# Swaps in a minibinder against a rubrerythrin diiron-binding domain-containing protein

The target was a rubrerythrin diiron-binding domain-containing protein from the PVC group.

Target sequence: MPFDQTKDVLNHARKFHHRLSEFYEDLKDSADMERTRALLDYLSRHEQYLEDCLEEFQQDVDKNVLDSYFQYGSDASKLSGISDFEIKDDMEIEDVVAAAMHFDACLIKFYREIAQKAHTAKVREVFENLLVMEEHEQIELSKTTLELGLVETGHRE

Starting binder: QRRSNSFRRRFLRVKTRLYRKYLREDNNPDRVLIIAIMYLLALRRSGDDDDDSFYDQIRDKLAKLKKNSDDEKAERIEEIIELLEEFRERRR

All structures and binding effects described here were computed, not observed in experiments.

## Round 1: F to D at position 7, R to S at position 8

In the binder's first helix, F7 lay against target F57, N129, L130 and M133, while R8 grazed V132 and H136. Swapping them for D and S was predicted to loosen the binder's hold relative to the starting design. No reliable pose emerged. A charge in that largely hydrophobic patch could have been costly, but the swaps were not separated.

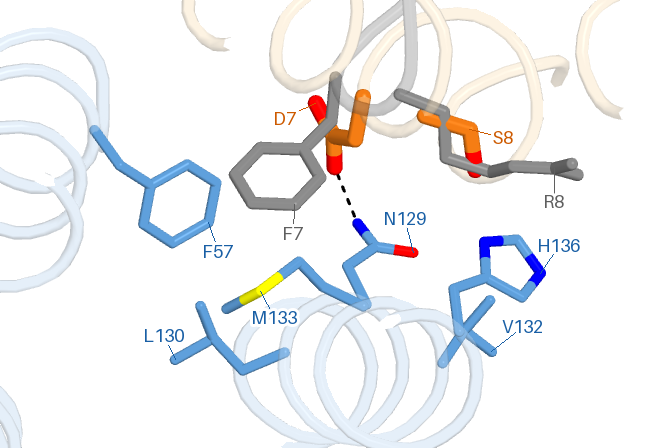
F to D at position 7 and R to S at position 8, with old side chains in gray, new ones in orange, and target F57, L130, M133 and H136 in blue. The close-ups each come from a single predicted structure, whose polar contacts are dashed; the text counts only contacts that most of the models share.

## Round 2: S to I at position 4, D to Q at position 26

Binder S4 hydrogen-bonded to target N129, and the loop residue D26 formed a salt bridge with target R45. Binding was modelled with I and Q in their places, and the pair hurt it. The complex could not be placed with confidence. Isoleucine lacks a hydroxyl and glutamine a charge, so either loss may have mattered.

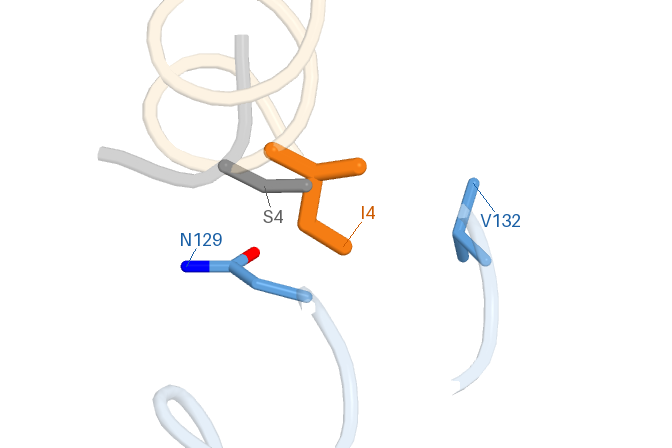
S to I at position 4, beside target N129 and V132.

## Round 3: D to Y at position 26, F to Y at position 87

Binder D26 paired with target R45, and F87, in the fourth helix, rested on target E147. Tyrosine at both positions likely disfavored complex formation, and again the pose was uncertain. Rounds 2 and 3 both removed the acid at position 26, which suggested that it was useful, though neither isolated it. The starting binder remained the working design.

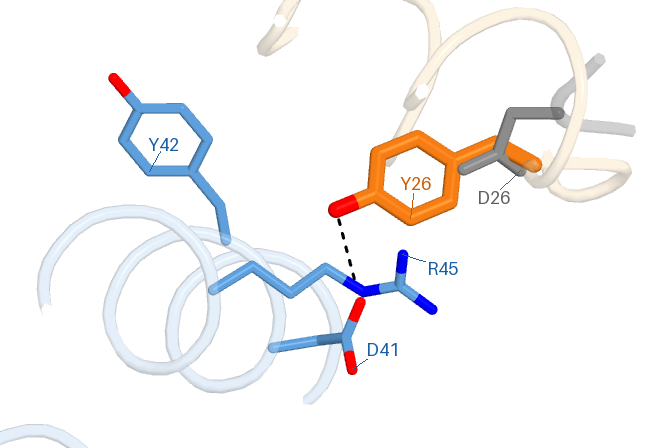
D to Y at position 26, near target D41, Y42 and R45.

## Round 4: R to Y at position 8, A to L at position 42

Binder R8 only brushed target V132 and H136, and A42, in the second helix, only brushed E140. With Y and L in their places, the predicted hold was far tighter, and this became the working design.

Y8 packed against target V132, M133 and H136 and hydrogen-bonded to H136, whereas L42 made glancing contact with H136 and E140. Binder Y19 gained a hydrogen bond to target E140, and M38 lost touch with target L141. The ring plausibly covered its patch better than a flexible arginine, but the gain belonged to the pair.

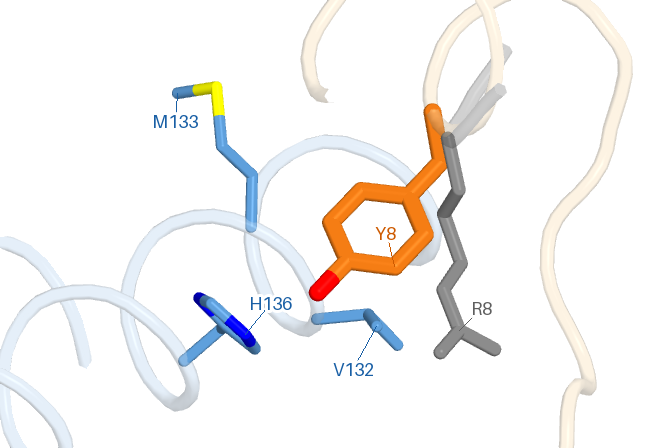
R to Y at position 8, with target V132, M133 and H136.

## Round 5: F to M at position 7

Binder F7 covered target F57, N129, L130 and M133. The swap to M hurt computed binding. Methionine still reached F57 and N129 but no longer L130 or M133. Together with round 1, this suggested that the patch needed a broad hydrophobic side chain.

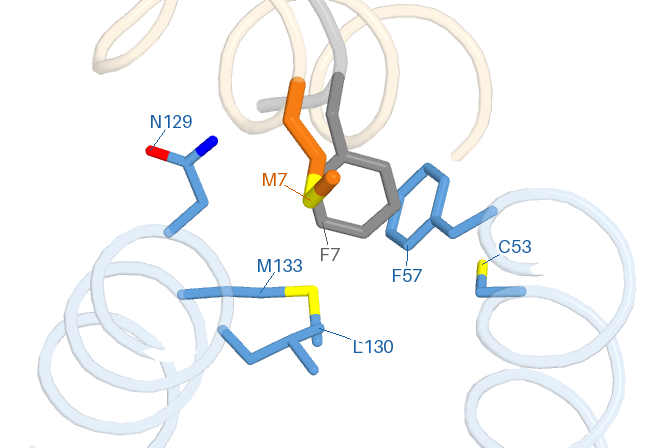
F to M at position 7, among target F57, N129, L130 and M133.

## Round 6: V to M at position 14, L to Y at position 33

Binder V14 sat against target Y49, and L33, in the second helix, against R35 and L148. The swaps to M and Y were predicted to leave complex formation about unchanged, and were not kept. M14 only skimmed target Y49, C53 and E56, Y33 retained the leucine's partners, and binder I37 lost target L148. The extra bulk apparently added little useful packing.

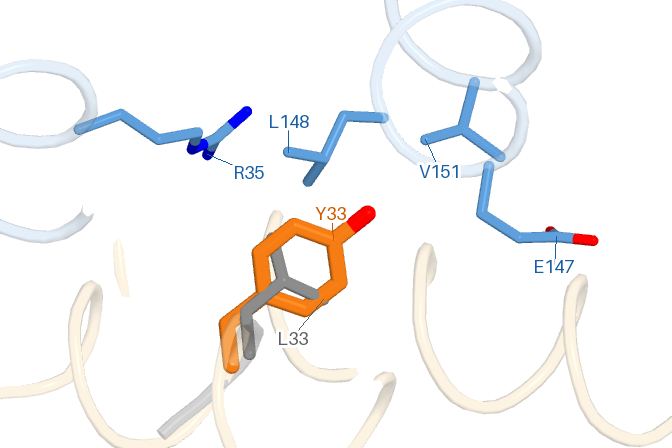
L to Y at position 33, near target R35, L148 and V151.

## Round 7: K to R at position 15, D to Y at position 30

Binder K15 formed salt bridges with target E137 and E140. D30 formed one with target R35, while also lying near the like-charged E34. The swaps to R and Y left the modelled hold far looser.

R15 kept the salt bridges and touched target H46, while Y30 packed on E34 and R35 without the charge pairing. Nearby packing shifted, and binder Y19 lost its hydrogen bond to target E140. The missing acid or the bulkier arginine could have been responsible.

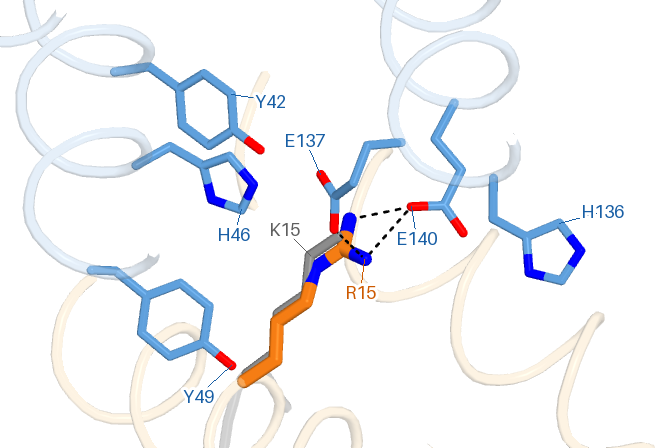
K to R at position 15, with target H46, Y49, E137 and E140.

## Round 8: E to K at position 79

Binder E79, in the fourth helix, leaned on target H155. Reversing its charge neither clearly helped nor hurt predicted binding, so E stayed. K79 just reached target E157, with small packing shifts elsewhere. This spot by the target's C-terminus seemed indifferent to the sign of the charge.

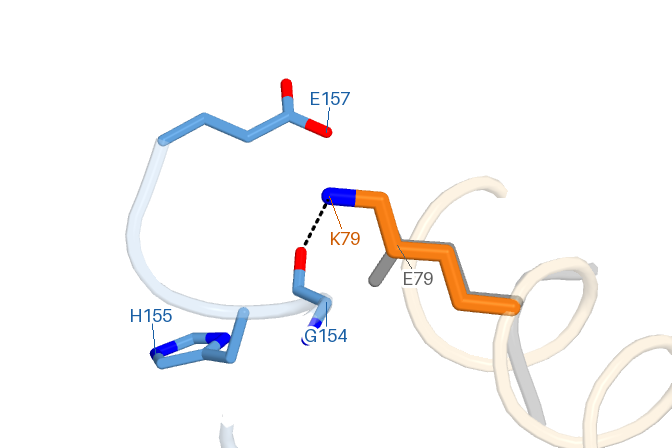
E to K at position 79, beside target G154, H155 and E157.

## Round 9: M to L at position 38, R to Q at position 45

In the second helix, binder M38 packed against target Y42 and T144. Binder R45 packed against and hydrogen-bonded to target H136, close to the like-charged K143. The swaps to L and Q likely disfavored complex formation.

L38 kept the methionine's partners and added E140, but Q45 scarcely reached H136 or K143, and binder I37 lost target T144. Weaker contact with H136 was a possible cause, though it was not tested alone.

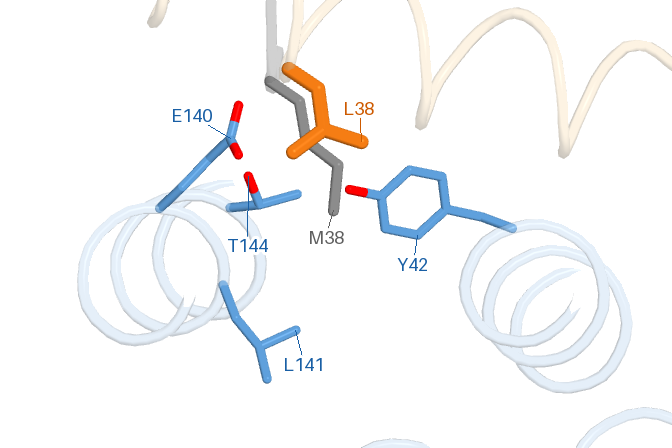
M to L at position 38, with target Y42, E140, L141 and T144.

## Round 10: L to Y at position 83

Binder L83, in the fourth helix, touched target V151 and H155. The swap to Y tightened the predicted hold and was carried into the working design.

Y83 packed against target E147 and V151 and hydrogen-bonded to E147. Binder L33 gained target V151 and I34 gained target Y42, although Y8 lost its hydrogen bond to H136. Tyrosine probably suited this mixed surface by offering a ring to the valine and a hydroxyl to the glutamate.

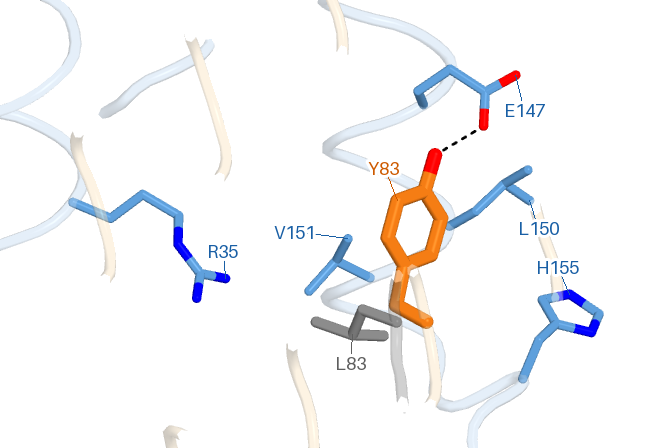
L to Y at position 83, near target E147, V151 and H155.

## Round 11: S to P at position 4

By now binder S4 only grazed target E125 and N129. Proline neither helped nor hurt modelled binding to any clear degree, and was not kept. P4 had no lasting target contact, which suggested that the serine contributed little in this design.

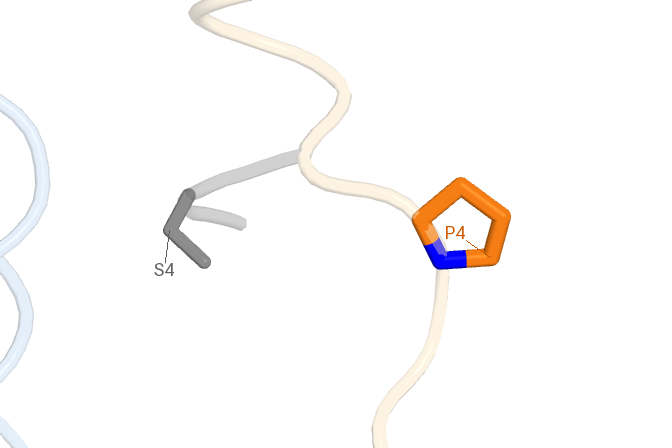
S to P at position 4, with the old binder overlaid on the new pose and no target residue near enough to draw.

## Round 12: L to Q at position 33

Binder L33 lay against target R35, L148 and V151. The swap to Q was predicted to disfavor complex formation. Glutamine kept only L148, and binder Y83 shifted from target V151 toward L148. New hydrogen bonds, from binder N28 to target E34 and from Y83 to the E147 backbone, did not compensate. Since tyrosine had been tolerated in round 6, the position seemed to need nonpolar surface more than leucine specifically.

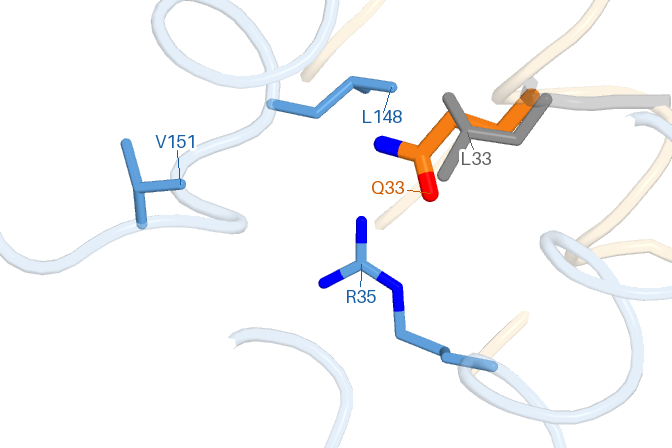
L to Q at position 33, with target R35, L148 and V151.

## Round 13: Y to R at position 8, Y to H at position 19

Binder Y8 packed against target M133 and H136, while Y19 packed against and hydrogen-bonded to target Y42. The swaps to R and H left the computed hold far looser.

H19 preserved both interactions with Y42, but R8 merely skimmed V132 and H136. Binder F7 lost target L130 and Y83 lost its packing on E147, while binder R45 gained a salt bridge to E140. As in round 4, this pointed toward the ring at position 8 without isolating it.

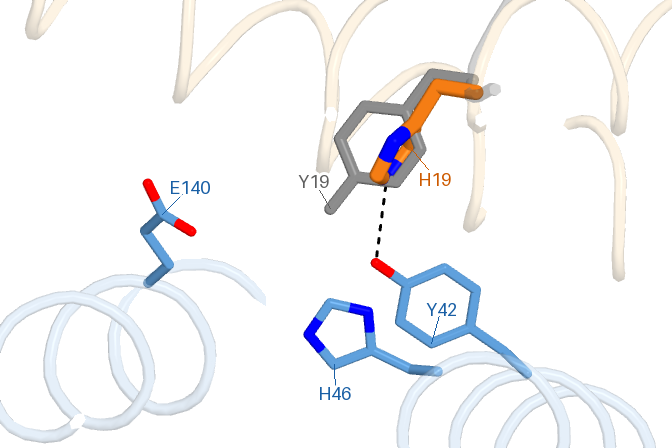
Y to H at position 19, beside target Y42, H46 and E140.

## Round 14: Y to L at position 22

Binder Y22, in the first helix, rested on target R45. The swap to L hurt predicted binding greatly. Leucine hardly reached the arginine, binder R10 lost its salt bridge to target E56, and K15 lost its packing on Y49. Aromatic rings pair well with arginine, and this one may have steadied the whole helix.

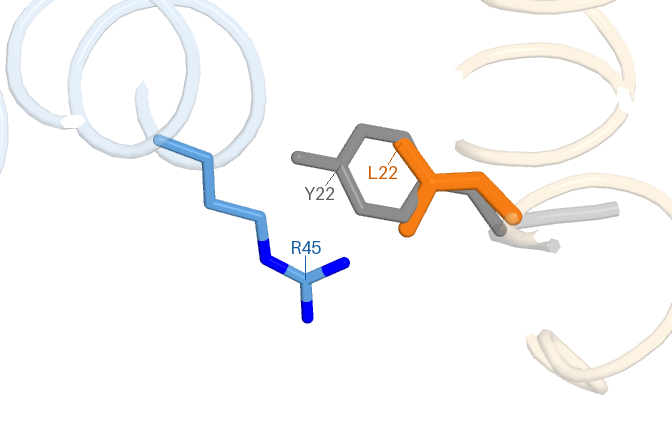
Y to L at position 22, next to target R45.

## Round 15: K to H at position 15

Binder K15 contacted target Y49 through packing and a backbone hydrogen bond, and formed salt bridges with E137 and E140. The swap to H was predicted to disfavor complex formation strongly.

H15 packed on target H46 and Y49 and hydrogen-bonded to H46, but the salt bridges disappeared, and a new one from binder R45 to E140 did not make up for them. Histidine is shorter and mostly neutral. Charge may not have been the whole story, since the round 7 variant kept these bridges and also fared poorly, albeit with a second swap.

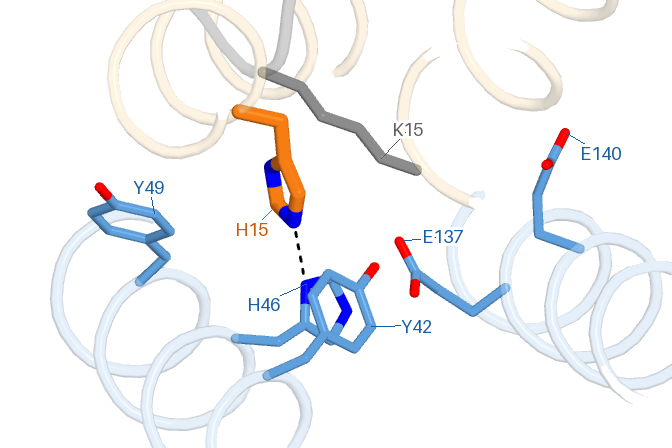
K to H at position 15, with target H46, Y49, E137 and E140.

## Round 16: R to L at position 2

Binder R2, in the N-terminal loop, had no stable target contact. The swap to L left the predicted hold about as it was, and was not adopted. Leucine found no steady partner either, so the position probably lay outside the interface.

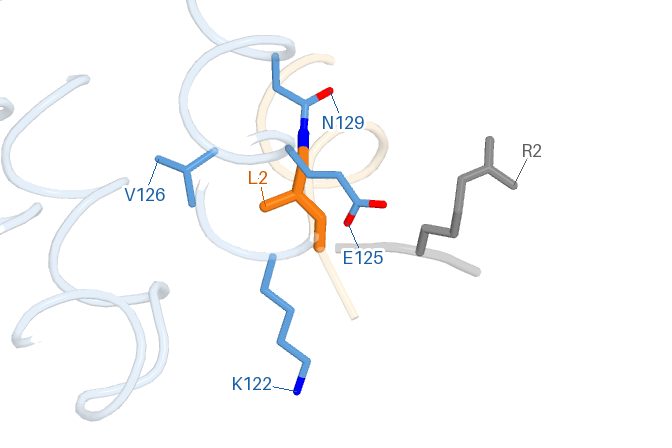
R to L at position 2, with the old binder overlaid on the new pose, near target K122, E125, V126 and N129.

## Round 17: R to S at position 3

Binder R3 lightly touched target D62, E125 and N129. The swap to S made no clear difference to computed binding, and R stayed. Serine had no persistent contact, suggesting that those touches were dispensable.

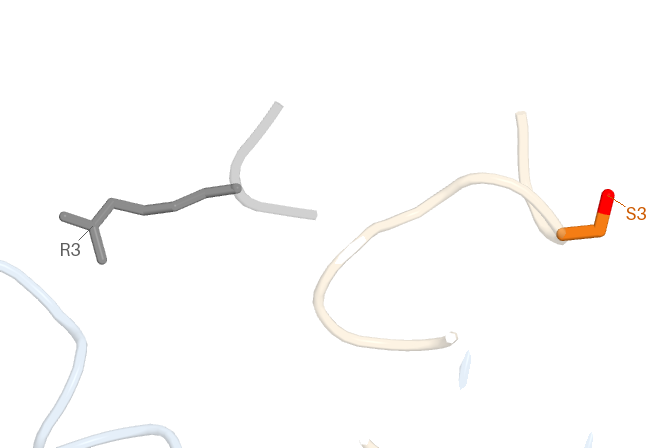
R to S at position 3, with the old binder overlaid on the new pose and no target residue close enough to show.

## The resulting design

The best design came from round 10 and carried R to Y at position 8, A to L at position 42 and L to Y at position 83. It was predicted to bind far better than the start, with a confidently modelled interface.

Final binder: QRRSNSFYRRFLRVKTRLYRKYLREDNNPDRVLIIAIMYLLLLRRSGDDDDDSFYDQIRDKLAKLKKNSDDEKAERIEEIIEYLEEFRERRR

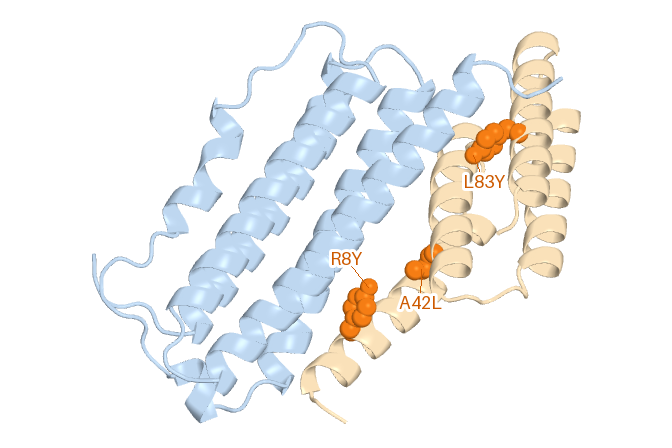
The whole final complex, with the target in pale blue, the binder in pale orange and the side chains that differ from the start as orange spheres.

## What the predictions favored for this target

The predictions favored aromatic side chains along the binder's first helix: F7 on target F57, L130 and M133, Y22 on target R45, and probably Y8, introduced together with L42, on M133 and H136. Lysine was preferred at position 15, facing target E137 and E140. Further along the binder, position 33 needed nonpolar surface against target L148 and V151, and position 83 did better with a tyrosine that could hydrogen-bond to E147.

Binder F11 around target Y49 and M133, and I34, I37 and L41 along the second helix, also carried the modelled interface but were never varied. Binder D26 and D30, paired with target R45 and R35, looked worth keeping, though they were only changed alongside other swaps.

The predictions argued against removing the rings at positions 7 and 22, putting histidine at 15, or putting a polar amide at 33. The single swaps tried at positions 2, 3, 4 and 79 made little predicted difference.